# Side chains at the interface of a minibinder and a YlbF family regulator

The target is a YlbF family regulator from Campylobacterales.

Target sequence: MNTVEMAYECACFKKSEYEAKKAFDNQQDAYNYANVLAELMNEEFCSTHQFVSQKTEDDNFIIGVFDNPNAGSCGTGSSDSSCDSGSCGC

Starting minibinder: SSLALRQFRSVIRDMAMIARHSRRMRRLLKVARRQHRILRRQAKHTPLIESNVRIVMEIILKFVRSILRREPHSRAARGMRRLLRKMRRILQ

Co-folded model of the target and the binder:
Amino acid sequence: MNTVEMAYECACFKKSEYEAKKAFDNQQDAYNYANVLAELMNEEFCSTHQFVSQKTEDDNFIIGVFDNPNAGSCGTGSSDSSCDSGSCGC
Amino acid sequence: SSLALRQFRSVIRDMAMIARHSRRMRRLLKVARRQHRILRRQAKHTPLIESNVRIVMEIILKFVRSILRREPHSRAARGMRRLLRKMRRILQ
Repeated sequence: MNTVEMAYECACFKKSEYEAKKAFDNQQDAYNYANVLAELMNEEFCSTHQFVSQKTEDDNFIIGVFDNPNAGSCGTGSSDSSCDSGSCGC
Repeated sequence: SSLALRQFRSVIRDMAMIARHSRRMRRLLKVARRQHRILRRQAKHTPLIESNVRIVMEIILKFVRSILRREPHSRAARGMRRLLRKMRRILQ
């Protein structure tokens, strides 16, 4: 059994339907889930945070949540139309 | 080739048509295409390809549903509803 777990639940994640911790029957399924979910959150959530899949020493996965150094699209003010979300609360 | 991979390719084809009318679907399509390429390569080396493809499609389904909730009246919405029905049949 291998798990994928969010290191931190930001506002965008809390609004989503994704589970903070999910278990899989094998390591490859957990790996694929963690990587795909992180990639999609980086594409679909606001750019306040970036999400990075990290393998633990126990062969589980944690999705790290870090401040995005390129957070210009959401962090530059509410008047920026390139950020369609009115609640960039990641 | 794997039935799951053929089904995923079919889903991607439908996503491409929808993406013409939705920027959010275009971004999702980019990820889906990349994941399909990765899975196709893995298929040569793993007996778990059906499971892996199912996991990826389940995540994509949830993101399509999320996009539909944000754009329920867009030109893309009818296509997204049809896509969701197709994906639910595939994934049961």

All structures and effects on binding described here are computed, not measured.

## The contact faces of helices 2 and 3

Trial 1 applies K30->E + Q35->F + I59->M to the starting binder, the first reference. K30 grazes target E43, Q35 touches target V36 and hydrogen-bonds to target E39, and I59 rests against target Y18, Y33, V36 and L40. The predicted affinity trails that of the reference. No reliable pose emerges, so the cause is unclear, although a glutamate beside target E43 could be repelled.

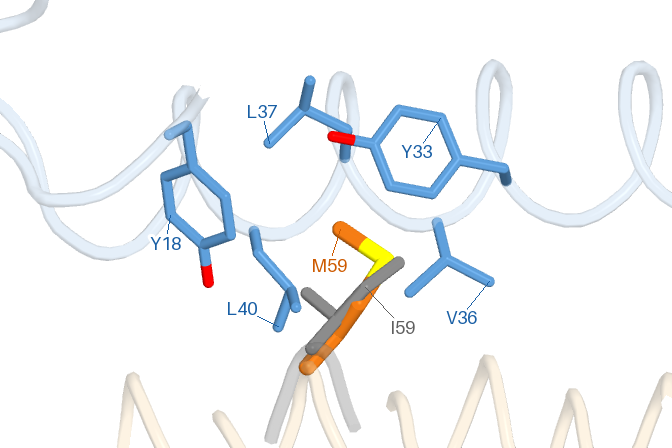
I59->M beside target Y18, Y33, V36, L37 and L40, with the old side chain gray, the new one orange and target residues blue. Throughout, dashed lines are the polar contacts of just the one model drawn; only those that persist from model to model count as bonds in the text.

Trial 2 makes R24->K + K62->L + F63->I. R24 brushes target E44, K62 leans on target Y18, and F63 meets target Y18, L37, L40, M41 and E44. Per the model, the combination probably lowers affinity sharply. The binder cannot be placed with confidence, and no single mutation can be blamed.

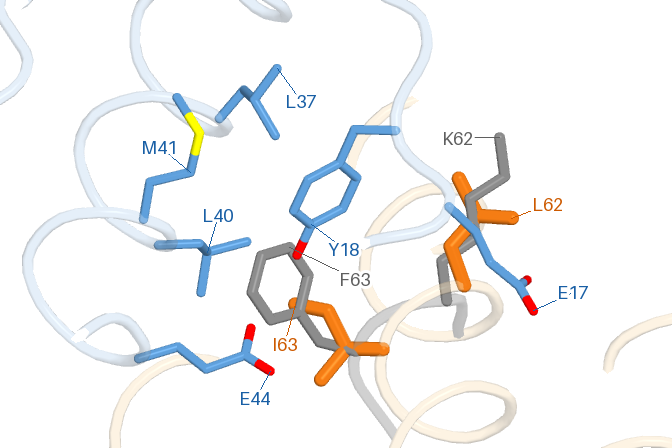
K62->L + F63->I near target E17, Y18, L37, L40, M41 and E44.

Trial 3, Q35->K + R69->H, replaces the glutamine at target V36 and E39 and an arginine paired with target E17. This binder should bind about as avidly as the reference, which stays. K35 retains target V36, forms a salt bridge with target E39 and hydrogen-bonds to target N35, while H69 has no lasting contact. The changes may offset each other, or both may matter little.

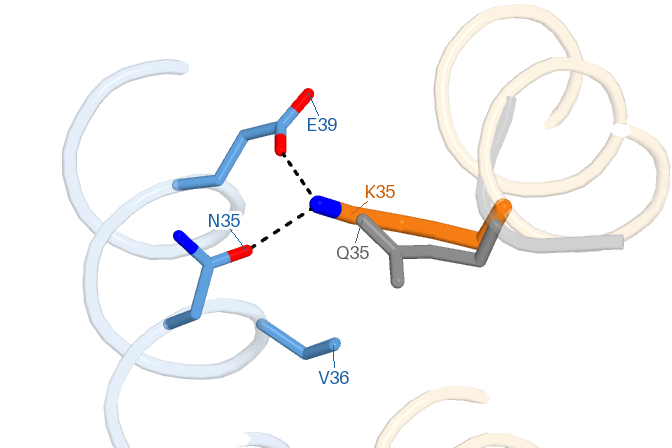
Q35->K beside target N35, V36 and E39.

Trial 4 makes R24->L + T46->S. R24 lies just within reach of target E44, and T46, in a binder loop, hydrogen-bonds to target Q28. The computed affinity falls below that of the reference. There is no dependable pose to explain it, though losing a positive charge near an acidic surface may contribute.

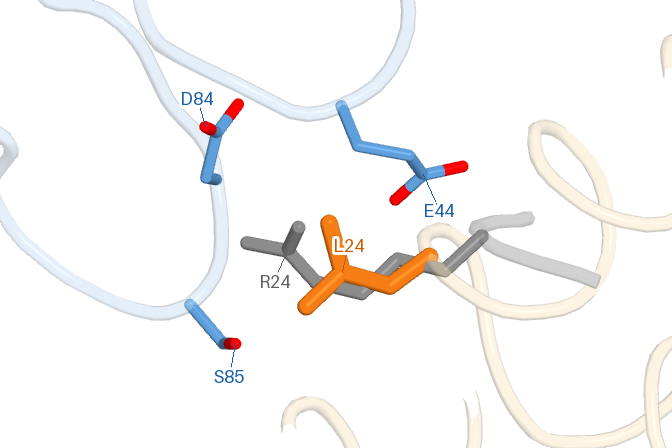
R24->L near target E44, D84 and S85.

Trial 5 is I59->V, on helix 3. The isoleucine contacts target Y18, Y33, V36 and L40, with a backbone hydrogen bond to the first. In the model, the mutation greatly boosts affinity, and this variant becomes the reference. V59 settles against target Y33, V36 and L37. Elsewhere, K30 gains a salt bridge to target E43, Q42 bonds to target N32, and N52 trades target N32 for target D29. Valine keeps the branched, nonpolar shape with one carbon fewer, which may let both helices seat better.

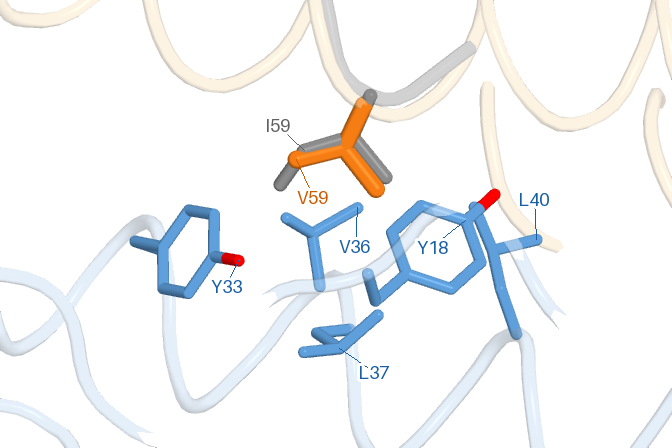
I59->V among target Y18, Y33, V36, L37 and L40.

Trial 6, Q35->Y, again replaces the helix 2 glutamine at target V36 and E39. The variant is expected to bind about as tightly as the reference and is not kept. Y35 lies against target N35 and V36, hydrogen-bonding to the latter's backbone and to target E39, while Q42 loses its bond to target N32. The site appears to have room for a ring without rewarding it.

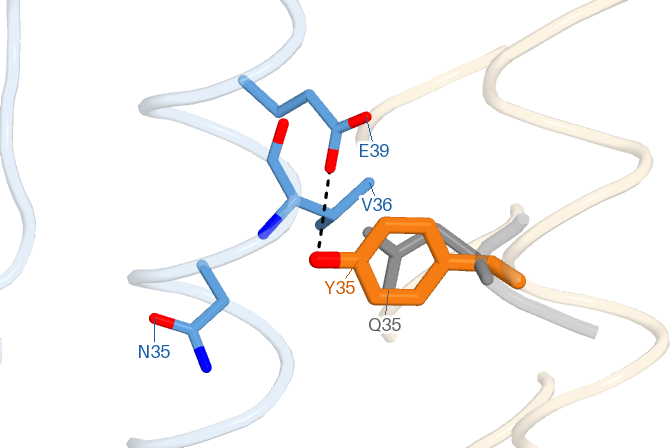
Q35->Y beside target N35, V36 and E39.

## Around target D29, N32 and E17

Trial 7, L39->S, changes a helix 2 leucine that only skims target N32. The modelled affinity trails that of the reference. S39 makes no steady contact, and K30 loses its bridge to target E43, though R65 gains packing against target E17. Serine favors helices less than leucine does, so the cost may be indirect.

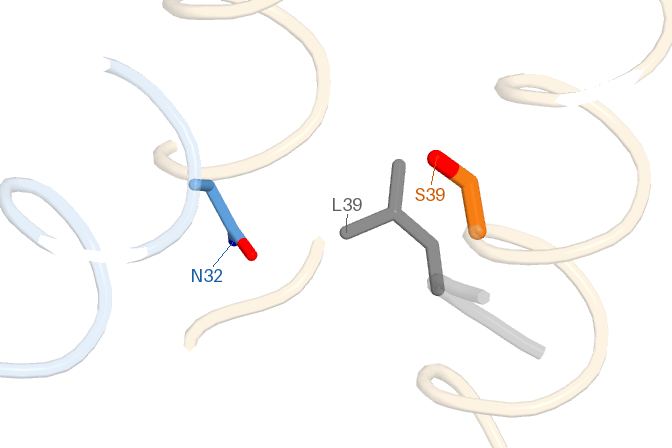
L39->S near target N32.

Trial 8 makes S51->Y + R69->H on helix 3, where S51 hydrogen-bonds to target D29 and R69 pairs with target E17. Per the model, these mutations probably lower affinity by a wide margin. Both interactions vanish, with Y51 merely brushing target D29. Since R69->H is tolerated in trial 3, the bulky tyrosine is the likelier cause, but it is not tested alone.

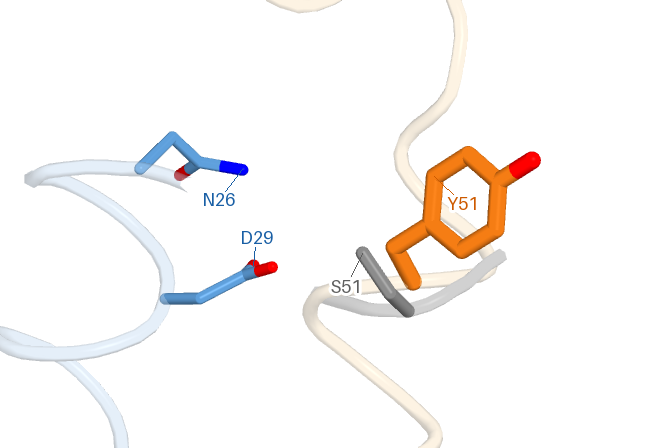
S51->Y beside target N26 and D29.

Trial 9, R65->N, replaces the other helix 3 arginine paired with target E17. This binder should bind about as avidly as the reference, which is retained. N65 has no persistent contact, and Q35 gains a hydrogen bond to target N35. The bridge may be dispensable because R69 still engages the same glutamate.

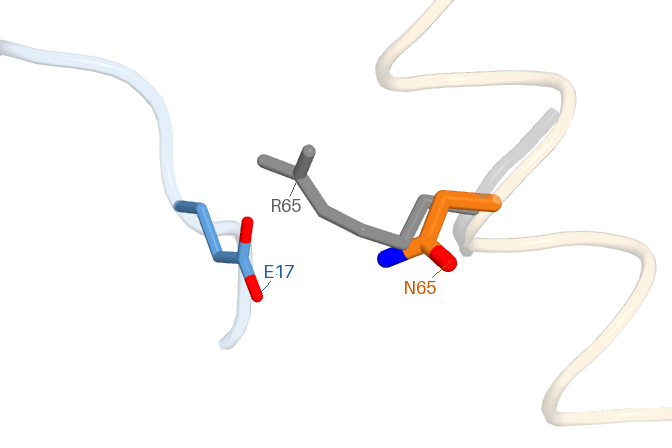
R65->N near target E17.

## The acidic stretch around target L40

Trial 10 is V31->E, at a helix 2 valine nestled against target E39, L40 and E43. The predicted affinity falls far short of the reference's. E31 still touches target L40 but puts its negative charge close to target E39. K30, Q35 and N52 lose their polar links to target E43, E39 and D29, respectively. Repulsion at this close contact plausibly unsettles the wider interface.

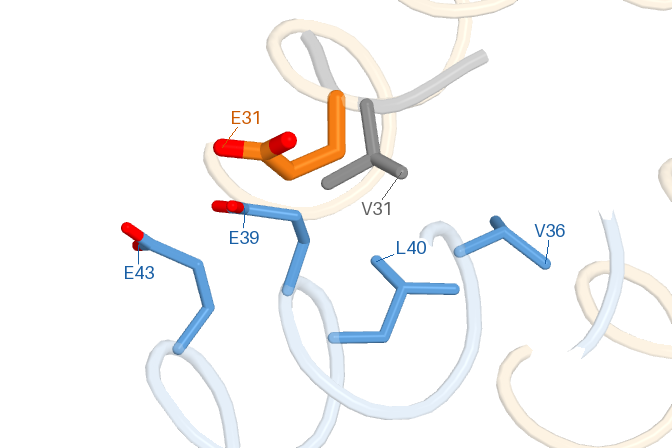
V31->E among target V36, E39, L40 and E43.

Trial 11, R70->K, alters a helix 3 residue that scarcely reaches target E44. The model suggests essentially unchanged affinity, and the reference stands. K70 makes the same glancing contact, as might be expected when a peripheral residue keeps its charge.

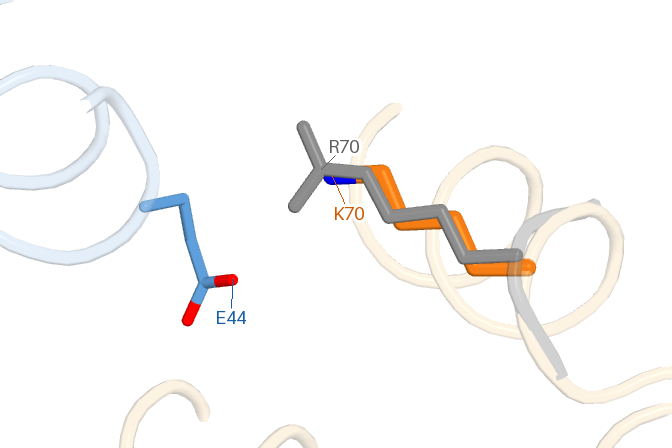
R70->K near target E44.

## The middle of helix 3

Trial 12, I55->K, replaces an isoleucine lying against target F24, D29 and Y33. The variant is predicted to bind far less avidly than the reference. The pose shifts: K55 leaves the aromatic rings, touches target Q28 and forms a salt bridge with target D29. Binder E58 comes near that same aspartate, while R27 loses its salt bridge and Q42 and S51 their hydrogen bonds. The new ion pair apparently cannot repay the lost packing and the displacement.

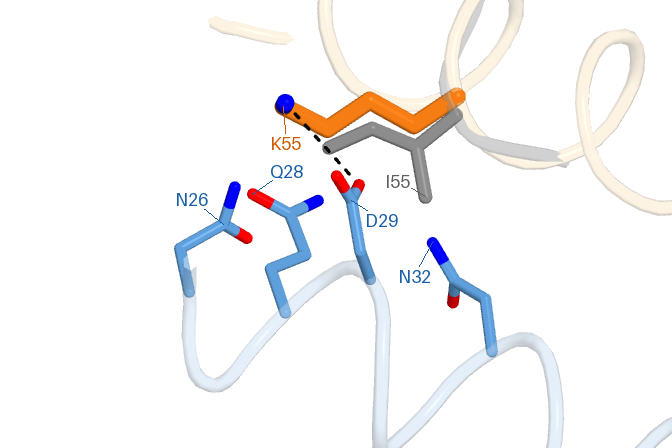
I55->K near target N26, Q28, D29 and N32, with the old binder laid onto the new pose.

Trial 13 makes I55->Y + I60->W + R69->N. I55 occupies the patch at target F24, D29 and Y33, I60 grazes target L40, and R69 bridges to target E17. The computed affinity exceeds that of the reference, and all three mutations are carried forward. Y55 lies against target K22, F24 and D29, while W60 and N69 only skim target V36 and E17, respectively. R24 gains a salt bridge to target E44 and N52 a bond to target N32, but F63 loses packing with target Y18, L37 and M41. Tyrosine may suit the partly aromatic patch, though the credit cannot be divided.

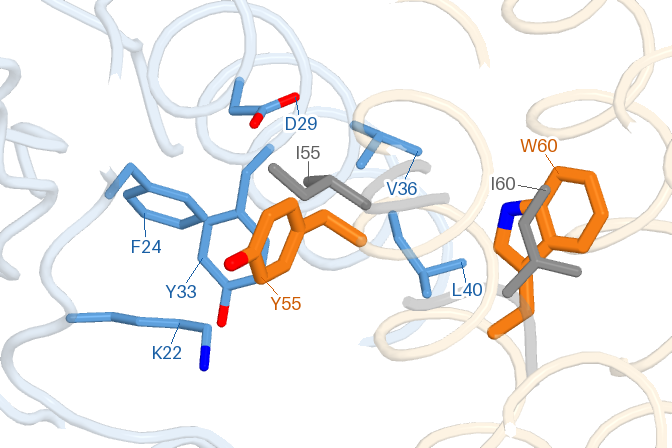
I55->Y + I60->W with target K22, F24, D29, Y33, V36 and L40.

Trial 14 makes Y55->T + F63->Q. Y55 contacts target K22, F24 and D29, while F63 now touches target L40 and E44 and has a backbone hydrogen bond to target Y18. Per the model, the pair probably boosts affinity, and this variant becomes the reference. T55 fits against target F24 and Y33 and hydrogen-bonds to target D29, and Q63 preserves the phenylalanine's contacts. At target E44, R24's bridge gives way to a backbone bond with L28. Threonine's methyl and hydroxyl seem suited to rings beside a carboxylate, but either mutation could supply the gain.

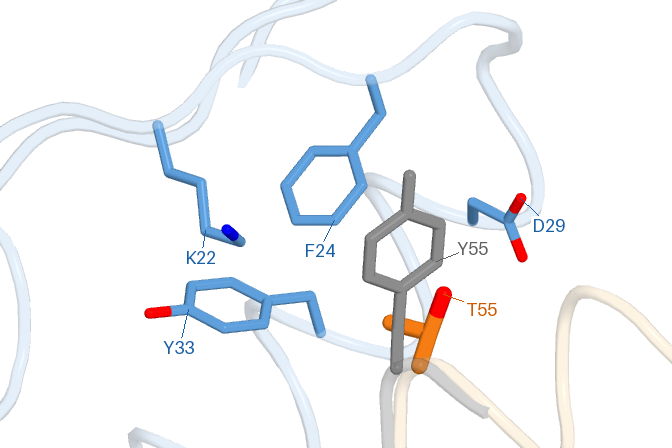
Y55->T beside target K22, F24, D29 and Y33.

Trial 15, L61->A, trims a leucine with no stable target contact. This binder should bind about as well as the reference and is not adopted. A61 likewise stays clear of the target, which probably explains the indifference, although K62 gains a hydrogen bond to the backbone of target E17.

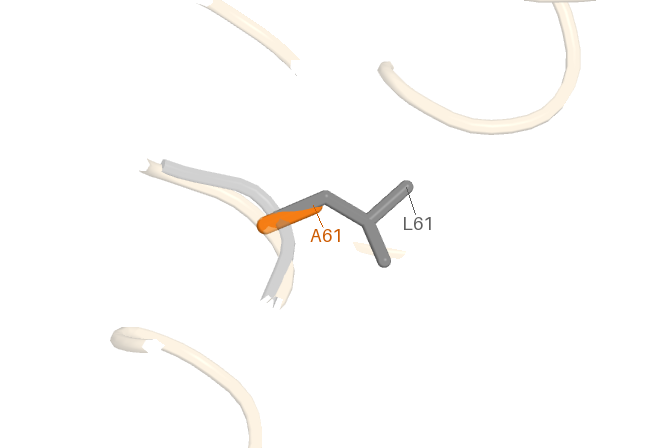
L61->A, with no target residue close enough to be drawn.

Trial 16, T55->V, replaces the threonine that touches target F24 and Y33 and bonds to target D29. The predicted affinity roughly equals that of the reference, so T55 stays. Valine contacts all three residues without the hydrogen bond, suggesting that shape counts for more here than the hydroxyl.

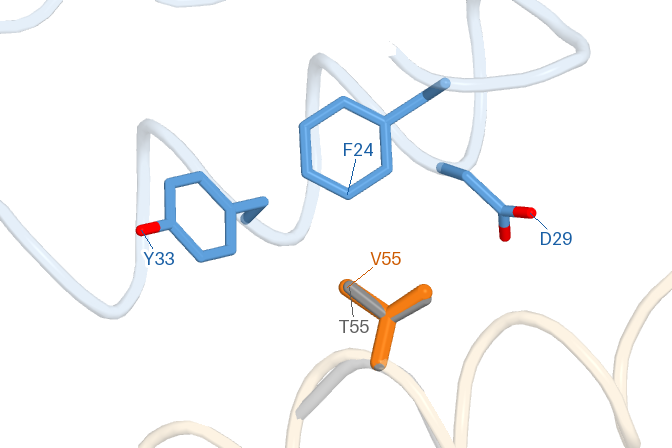
T55->V beside target F24, D29 and Y33.

## The polar flanks

Trial 17 makes Q42->M + S51->T, on helices 2 and 3. The original residues hydrogen-bond to target N32 and D29, respectively. In the model, the pair lowers affinity. M42 rests on target Q28 and T51 hardly reaches target D29, so both bonds are gone. Other hydrogen bonds rearrange, and binder L28 leaves target L40. Losing the two polar links is a plausible cause, though their shares are unknown.

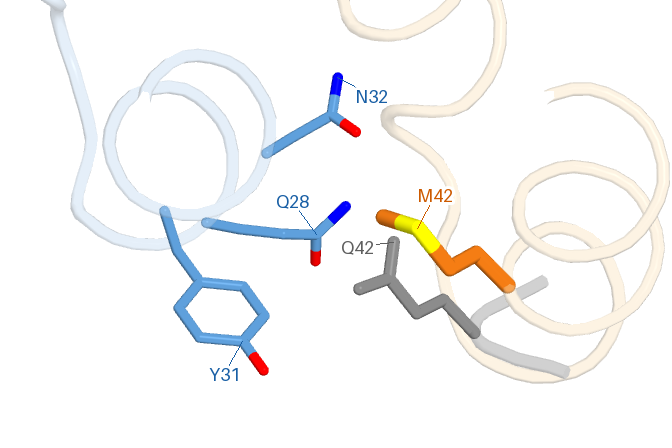
Q42->M near target Q28, Y31 and N32.

Trial 18 makes K30->R + K44->R on helix 2. K30 lies against target E43 in a salt bridge, while K44 has no steady partner. The variant is expected to bind about as avidly as the reference and is not kept. R30 maintains the bridge and R44 remains free, so charge seems to matter more than which residue carries it.

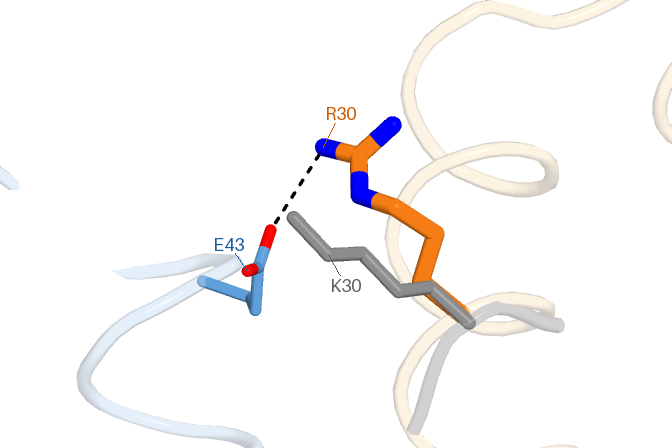
K30->R beside target E43.

## The whole interface

The best design is that of trial 14, predicted to bind far better than the start through a confidently modelled interface. It carries I55->T + I59->V + I60->W + F63->Q + R69->N.

Final sequence: SSLALRQFRSVIRDMAMIARHSRRMRRLLKVARRQHRILRRQAKHTPLIESNVRTVMEVWLKQVRSILNREPHSRAARGMRRLLRKMRRILQ

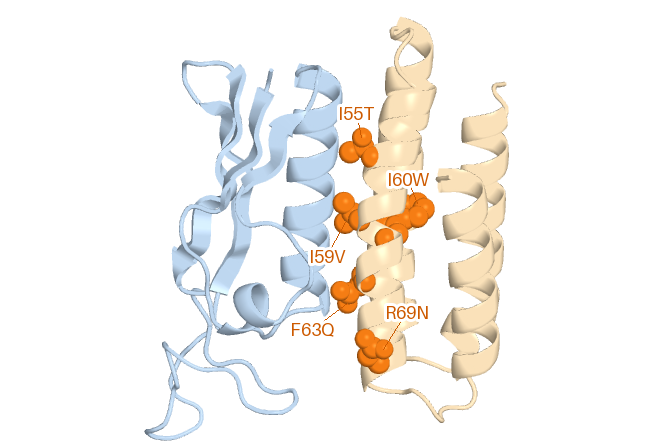
The final complex, with the target pale blue, the binder pale orange and side chains that differ from the start as orange spheres.

The predictions favor compact nonpolar side chains against the target's helical strip of Y33, V36, L37 and L40. Valine at binder position 59 gives the clearest gain, and binder L28, V31 and V56 complete that surface. Position 55 is best uncharged and in contact with target F24, with threonine and valine serving about equally. Position 63 need not be aromatic, at least alongside T55.

Around this core, the predictions favor hydrogen-bonding residues at binder positions 42, 46, 51 and 52, facing target Q28, D29 and N32, and retaining leucine at 39. Binder K30 and R34 complement target E43 and E39, while positions 35, 61, 65 and 70 allow some variation. The changes to avoid are a negative charge at 31, lysine at 55, serine at 39 and, less certainly, added bulk at 51.